Reading a minibinder's interface with chloroplast IF-1

The target is chloroplast translation initiation factor IF-1 from Cupressales: MSTKKNFVTVEGVVTIAYPNGMFLVHLDNDIDVLTVVSGKIRYRTIRVVPGDRVTVELPLYDLSKGRIIYRHPVKRNDDDDFISATDQY

The starting design is a minibinder of 89 residues: SEQERIDEEQRAMMRNIRTHADLLRRQLRRGKLEKALVTQRLVKQLLEGAIEMADEVTPALAAEFEQMMRDMKVFLRDAYAEIMRRRAQ

Predicted structure:
């Protein structure tokens, strides 16, 4: 039986968006990690910006780098419905 | 060699477990309970991944990991209980 390559996941907030498509994420356990977006996020044209809450996938053997696999919806009171509609795919 | 790669990946996971267990201890000592909970989950995921690979490593490394696994299972259980107890206060 093949053993699936294992990753861990941790939530955090994007703090810096770099021009080269990389992002610095401050994880909820107070660790900063350099990330790229997953192929699925890139394929669906989901924009990731500073302030976004994300889920990051990290390889078990190297926790210094990660991959953003999910962007969490932002809860807002007034004007977010339009912005959320553009973020929903 | 392939065996050397397998052993090195296991050693890297063991180092990650130790490093983040130390972070968890510091967070508990400093009363950072929400961060500690995130770190506890991370260490648990790391340990589970290392357990899945332990059958493939050399016997000497497997024995070393066995000791770490026993110690970490107790530590993670106790840390989780402490976090939950203190959060309920």
């Amino acid at each position: 039986m093949s053993t699936k390559k294992n990753f861990v996941t941790v939530e955090g907030v994007v703090t810096i968006a770099y021009p080269n498509g990389m992002f610095l994420v401050h994880l909820d356990n107070d660790i900063d990690v350099l990330t790229v977006v997953s192929g699925k996020i890139r394929y669906r044209t989901i924009r990731v910006v500073p302030g976004d809450r994300v889920t990051v996938e990290l390889p078990l053997y190297d926790l210094s780098k990660g991959r953003i696999i999910y962007r969490h919806p932002v809860k807002r009171n007034d004007d977010d419905d339009f912005i959320s509609a553009t973020d929903q795919y | 060699s392939e065996q050397e790669r397998i052993d090195e990946e296991q050693r890297a996971m063991m180092r990650n477990i130790r490093t983040h267990a130390d972070l968890l201890r510091r967070q508990l000592r400093r009363g950072k309970l929400e961060k500690a909970l995130v770190t506890q989950r991370l260490v648990k995921q790391l340990l589970e991944g290392a357990i899945e690979m332990a059958d493939e490593v050399t016997p000497a490394l497997a024995a070393e990991f066995e000791q770490m696994m026993r110690d970490m299972k107790v530590f993670l259980r106790d840390a989780y209980a402490e976090i939950m107890r203190r959060r309920a206060q």

Two binder helices lie across the target's strands and loops. From helix 1, Ala12, Met13, Asn16 and His20 meet the target loop carrying Leu60, Tyr61 and Leu63, while Leu23 and Gln27 reach target Ile31 and Asn29. From helix 2, Lys35 and Val38 cover the target's polar stretch from Asp28 to Asp30, and Leu42, Gln45 and Leu46 gather around its strand residue Val8.

All structures and changes in binding here come from computation, not measurement. Each variant carries a mutation in the binder and is compared with the incumbent, the best design so far.

1. What happens to affinity when Val38Met is introduced into the binder? Predicted affinity falls. Both side chains rest against target Asp28 and Asn29 from helix 2, so methionine's extra length finds no new partner, and binder Leu46 loses touch with target Leu60. A compact side chain may fit more easily against this loop.

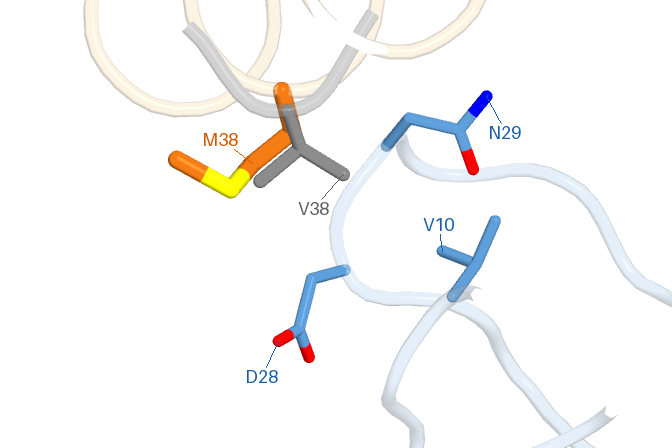
Val38Met is shown near target Val10, Asp28 and Asn29, with the old side chain in grey, the new one in orange and target residues in blue. Throughout, dashed lines are the polar contacts of just the one model drawn; the text follows the consensus of the predictions, so the two can differ.

2. What's the verdict on Leu42Phe? Neutral: predicted binding is about the same, and the incumbent stays. Leucine on helix 2 touches target Val8, while the ring also reaches target Val10, Leu58 and Leu63. Binder Leu46 again parts from target Leu60, which may offset the gain. Touching more of the target need not improve a design.

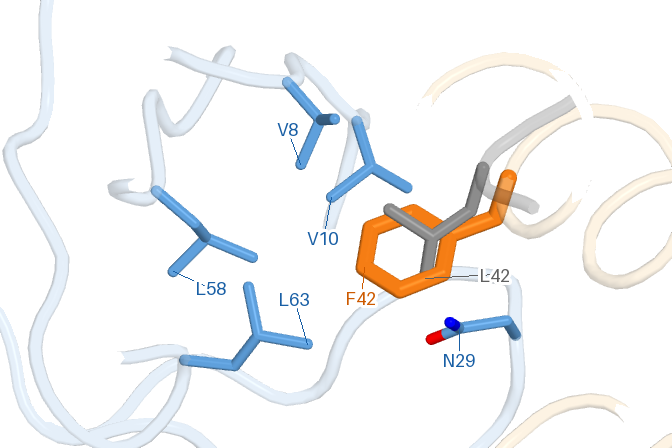
Leu42Phe is shown among target Val8, Val10, Leu58 and Leu63.

3. Could Lys35Arg weaken the interaction? Unlikely; it is expected to stay similar, so lysine remains. Either residue on helix 2 lies against target Asp30 and forms a salt bridge with it. The acidic side chain appears equally well served by both forms of positive charge.

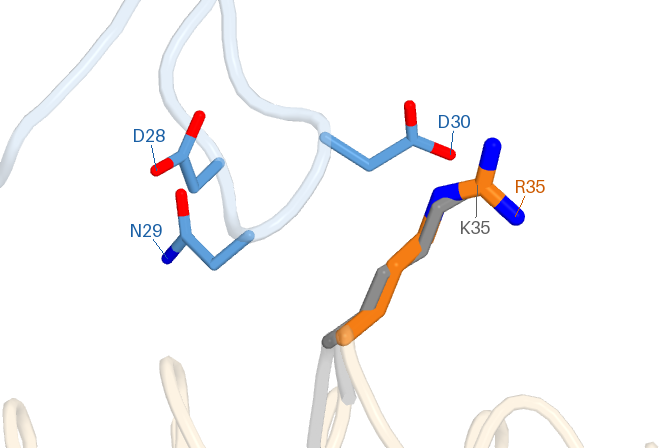
Lys35Arg is shown beside target Asp28, Asn29 and Asp30.

4. Does the Asn16Val variant gain or lose affinity? It is predicted to lose a great deal. Asparagine on helix 1 hydrogen-bonds to the backbone of target Leu60 and leans on target Leu63. Valine's side chain cannot make that bond, a plausible cause of the loss, but the variant cannot be placed reliably on the target, so its contacts are unknown.

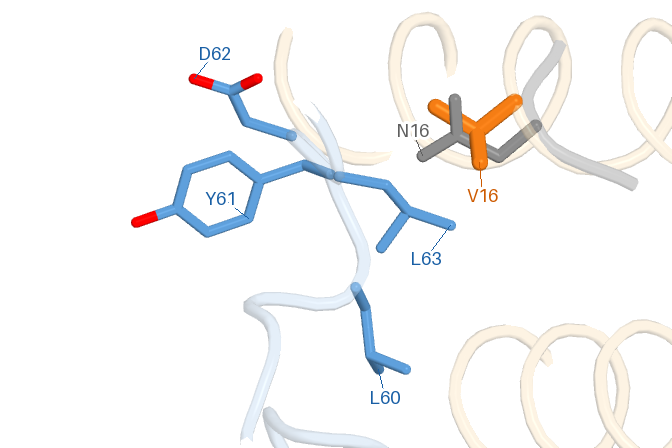
Asn16Val is shown with the target loop from Leu60 to Leu63.

5. How would you characterise the effect of Ala12Gly? Unfavourable: modelled binding suffers. Alanine's methyl group on helix 1 sits against target Tyr61, whereas glycine hardly reaches that residue. Glycine also makes a backbone more flexible, so both lost packing and a less stable helix could contribute.

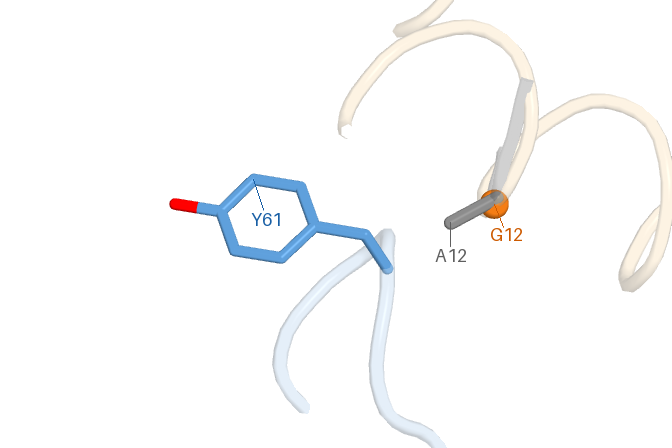
Ala12Gly is shown next to target Tyr61.

6. What happens to affinity with Asn16Gln? It is computed to fall. Glutamine keeps the contact with target Leu63, which binder Leu42 now touches too, but the hydrogen bond to the target's Leu60 backbone disappears. The same amide on a longer stalk apparently misses its partner. Together with the valine variant, this suggests that both polarity and reach matter here.

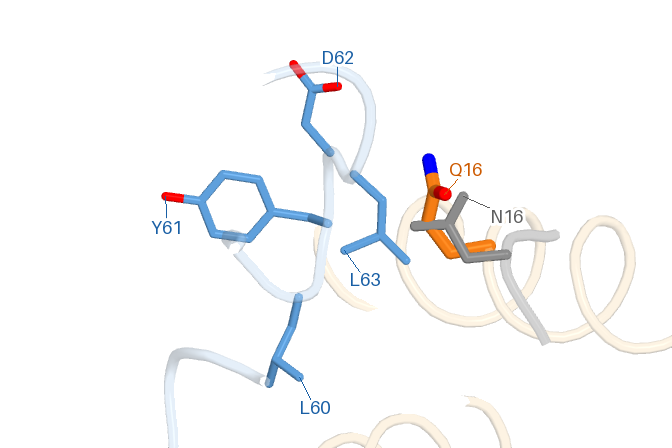
Asn16Gln is shown alongside target Leu60, Tyr61, Asp62 and Leu63.

7. What's the verdict on Glu9Gly? Unfavourable, with weaker predicted binding. This helix 1 position only grazes target Tyr61 before and after, but binder Ala12 loses its contact with that tyrosine, and binder Leu46 its contact with target Leu60. Glycine may act indirectly, by loosening the helix that presents Ala12.

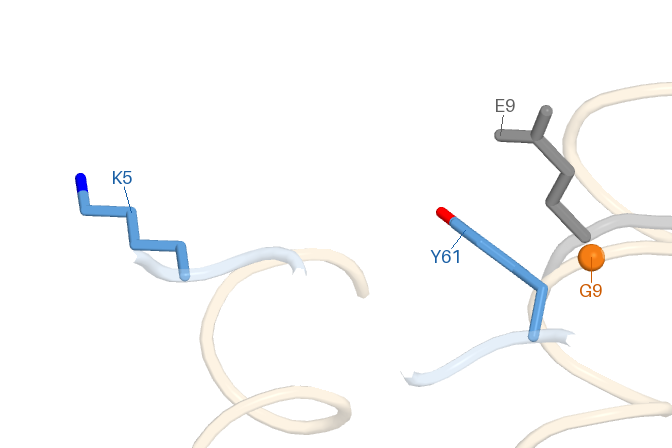
Glu9Gly is shown with target Lys5 and Tyr61.

8. Could Glu52Thr weaken the interaction? Unlikely; the prediction is little changed, and the mutation is not kept. Glutamate on helix 2 merely brushes target Thr3, and threonine has no lasting contact with the target. There seems to be little to lose at this position.

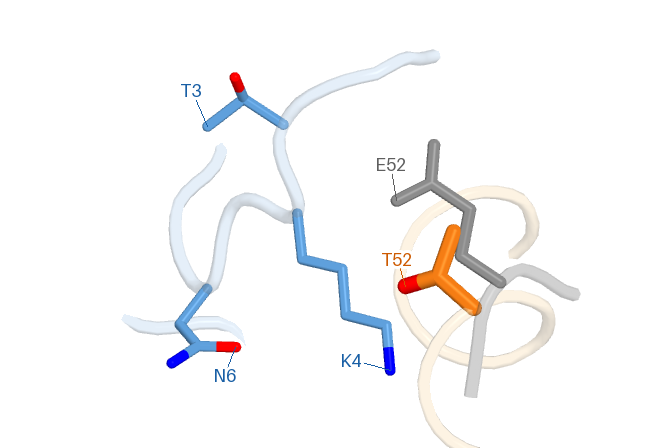
Glu52Thr is shown near target Thr3, Lys4 and Asn6.

9. Does the Gly49Ile variant gain or lose affinity? It loses predicted affinity. Glycine on helix 2 only just meets target Leu60. Isoleucine presses against both Leu60 and Lys5 of the target, while binder Leu46 gives up its own contact with Leu60. The added bulk may hold the helix away from a surface that glycine lets it approach.

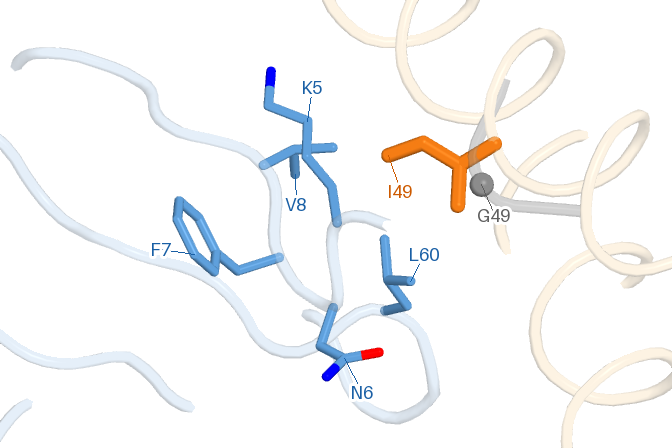
Gly49Ile is shown with target Lys5 through Val8 and Leu60.

10. How would you characterise the effect of Glu9Gln? Neutral: computed binding is essentially unaltered, and glutamate stays. Glutamine makes fuller contact with target Tyr61, to no clear benefit. Since glutamine is tolerated and glycine is costly, a side chain that suits a helix probably matters more here than negative charge.

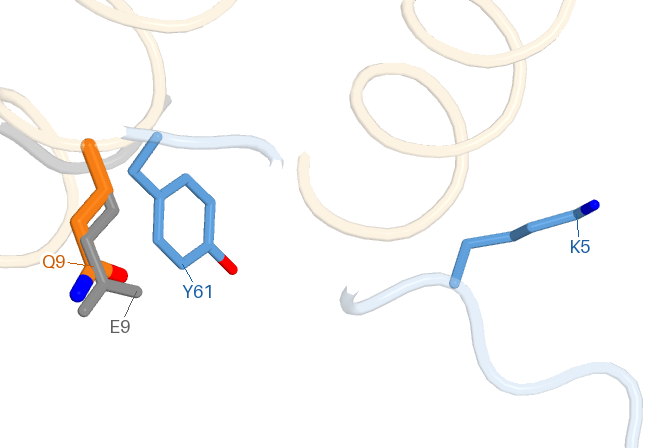
Glu9Gln is shown beside target Lys5 and Tyr61.

11. What happens to affinity when Gly49Asn is introduced? Predicted affinity falls sharply. Like isoleucine, asparagine comes up against target Leu60 while binder Leu46 loses it. Crowding could explain both variants, and the cost of stripping water from an amide beside a hydrophobic leucine could explain the larger penalty here.

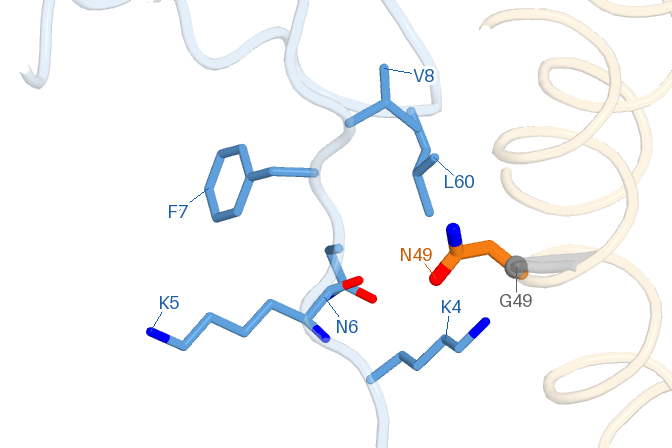
Gly49Asn is shown with target Lys4 through Val8 and Leu60.

12. What's the verdict on Met53Asn? Favourable: predicted binding improves, and this variant becomes the incumbent. Methionine on helix 2 has no consistent partner on the target, whereas asparagine hydrogen-bonds to the backbone of target Lys5. A short amide plausibly suits this polar segment better than a long hydrophobic chain. Binder Leu46 loses target Leu60 here too, so that loss alone does not decide an outcome.

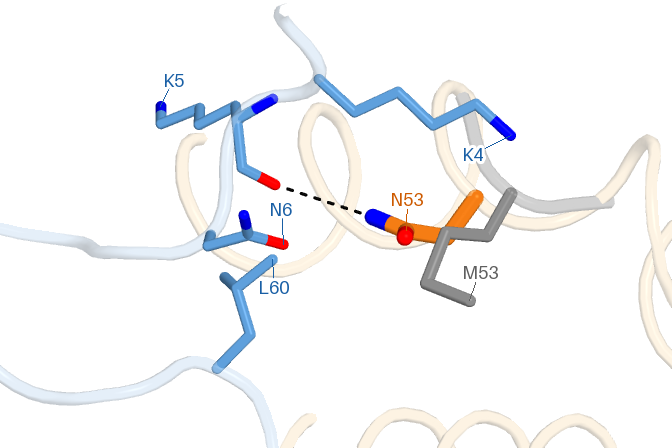
Met53Asn is shown near target Lys4, Lys5, Asn6 and Leu60.

13. Could Val38Tyr weaken the interaction? Yes, it is predicted to weaken it greatly. Tyrosine keeps valine's contacts with target Asp28 and Asn29 and adds a hydrogen bond to the backbone of target Glu11, while binder Glu9 gains a salt bridge to target Lys4. These contacts do not explain the result, although methionine's loss also suggests that larger residues fit poorly here.

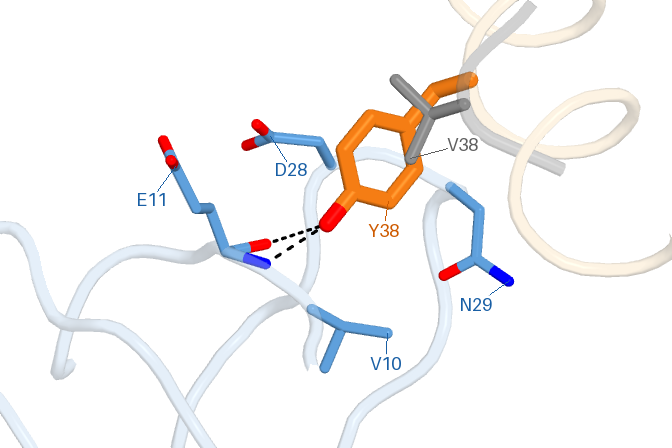
Val38Tyr is shown among target Val10, Glu11, Asp28 and Asn29.

14. Does the Met13Thr variant gain or lose affinity? It gains predicted affinity, and Thr13 joins Asn53 in the incumbent. Methionine on helix 1 touches target Leu60 and Tyr61; threonine keeps only Leu60, which binder Leu46 now meets again. Meanwhile target Lys5 loses its salt bridge with binder Glu48 and its backbone hydrogen bonds with binder Glu52 and Asn53. The smaller residue may let the helices settle better around Leu60, though such mixed changes leave the cause uncertain.

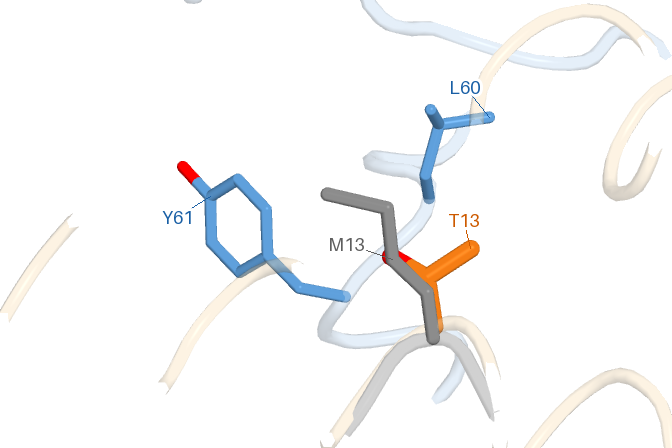
Met13Thr is shown next to target Leu60 and Tyr61.

15. How would you characterise the effect of Leu46Asp? Strongly unfavourable: modelled binding suffers badly. Leucine on helix 2 nestles among target Val8, Leu60 and Leu63, but aspartate only skims Val8 and Leu60. A short, charged side chain probably both underfills this hydrophobic patch and pays for being shielded from water. New contacts elsewhere, binder His20 against target Leu63 and a salt bridge from binder Glu56 to target Lys5, do not compensate.

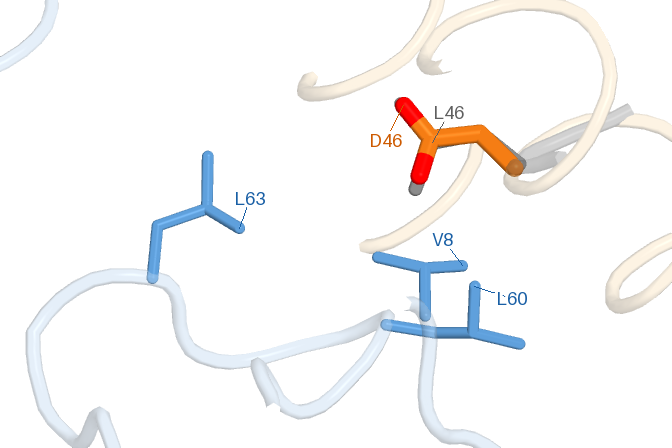
Leu46Asp is shown with target Val8, Leu60 and Leu63.

16. What happens to affinity with Leu23Ile? It is predicted to hold steady, so leucine stays. The change in branching on helix 1 reduces the contact with target Ile31 to a light touch. Binder Gln27 also loses its hydrogen bond to the target's Asn29 backbone, while binder His20 picks up target Leu63. These shifts may be minor or may cancel.

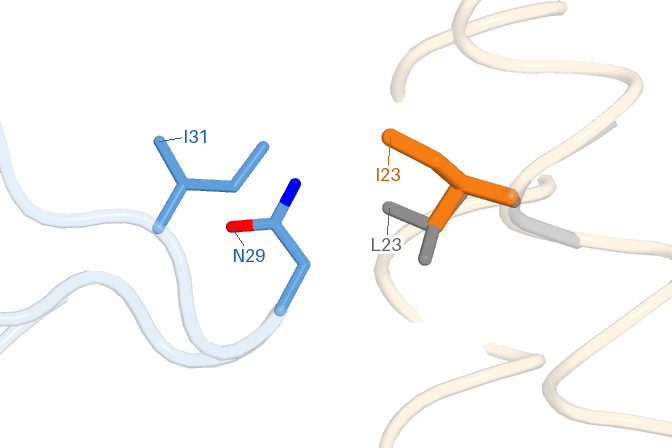
Leu23Ile is shown beside target Asn29 and Ile31.

17. What's the verdict on Asn53Tyr? Neutral: expected binding is about the same, and asparagine is retained. In the incumbent, Asn53 now hydrogen-bonds to target Asn6. Tyrosine instead lies against target Lys4, Asn6 and Leu60, and binder Glu52 gains packing with target Lys4 and hydrogen bonds to Lys4 and Lys5. The new arrangement seems to repay the lost bond without surpassing it.

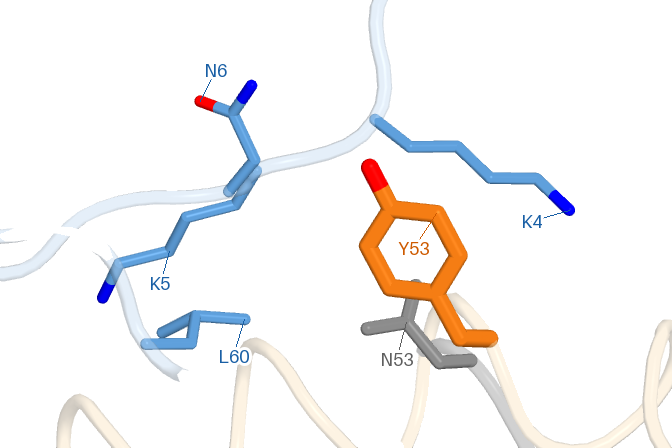
Asn53Tyr is shown among target Lys4, Lys5, Asn6 and Leu60.

18. Could Leu23Met weaken the interaction? Unlikely; it is computed to stay similar, leaving the incumbent in place. Methionine covers target Ile31 as leucine does, consistent with a position that accepts several hydrophobic shapes. Target Lys5 regains its salt bridge with binder Glu48 and its backbone hydrogen bond with binder Glu52, without evident benefit.

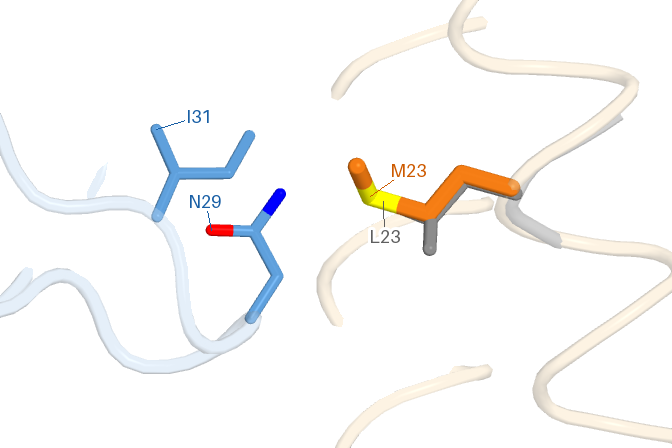
Leu23Met is shown near target Asn29 and Ile31.

19. Does the Ala12Val variant gain or lose affinity? It is predicted to lose affinity. Valine still touches target Tyr61, binder Glu48 gains a salt bridge to target Lys5, and binder Asn53 meets target Lys4, so the contacts offer no clear cause. Valine and glycine both favour helices less than alanine does, and a methyl group may also be the best size beside the tyrosine.

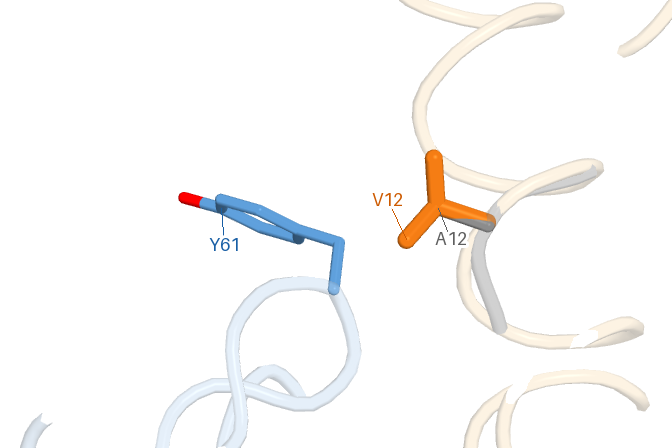
Ala12Val is shown with target Tyr61.

The best design of the series carries Met13Thr and Asn53 from Met53Asn, and is predicted to bind far better than the start: SEQERIDEEQRATMRNIRTHADLLRRQLRRGKLEKALVTQRLVKQLLEGAIENADEVTPALAAEFEQMMRDMKVFLRDAYAEIMRRRAQ

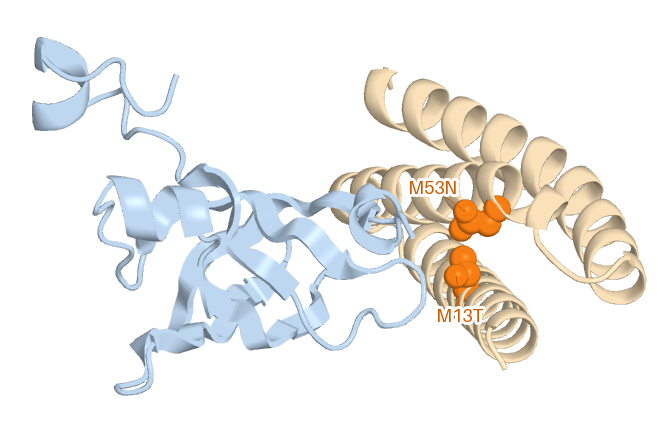
The whole final complex is shown with the target in pale blue, the binder in pale orange and the side chains that differ from the start as orange spheres.

What does this target want from a binder? The predictions favour a hydrophobic residue at binder position 46, where leucine covers target Val8, Leu60 and Leu63, and asparagine at 16 to reach the target's Leu60 backbone. Around these they favour compact binder residues: Ala12 against target Tyr61, Thr13 and Gly49 by target Leu60, and Val38 against target Asp28 and Asn29. At binder position 53 they prefer a side chain that engages the target's Lys4 to Asn6 segment, with asparagine and tyrosine faring alike.

There is latitude elsewhere in the binder: lysine or arginine at 35 opposite target Asp30, leucine, isoleucine or methionine at 23, leucine or phenylalanine at 42, and glutamate or glutamine at 9. Binder Gln27 and Gln45 hydrogen-bond to the target backbone, though no variant tests their replacement. The predictions argue against aspartate at 46, valine or glutamine at 16, added bulk at 12, 38 or 49, and glycine at 9 or 12. On this surface, they reward a side chain's fit more reliably than extra contacts.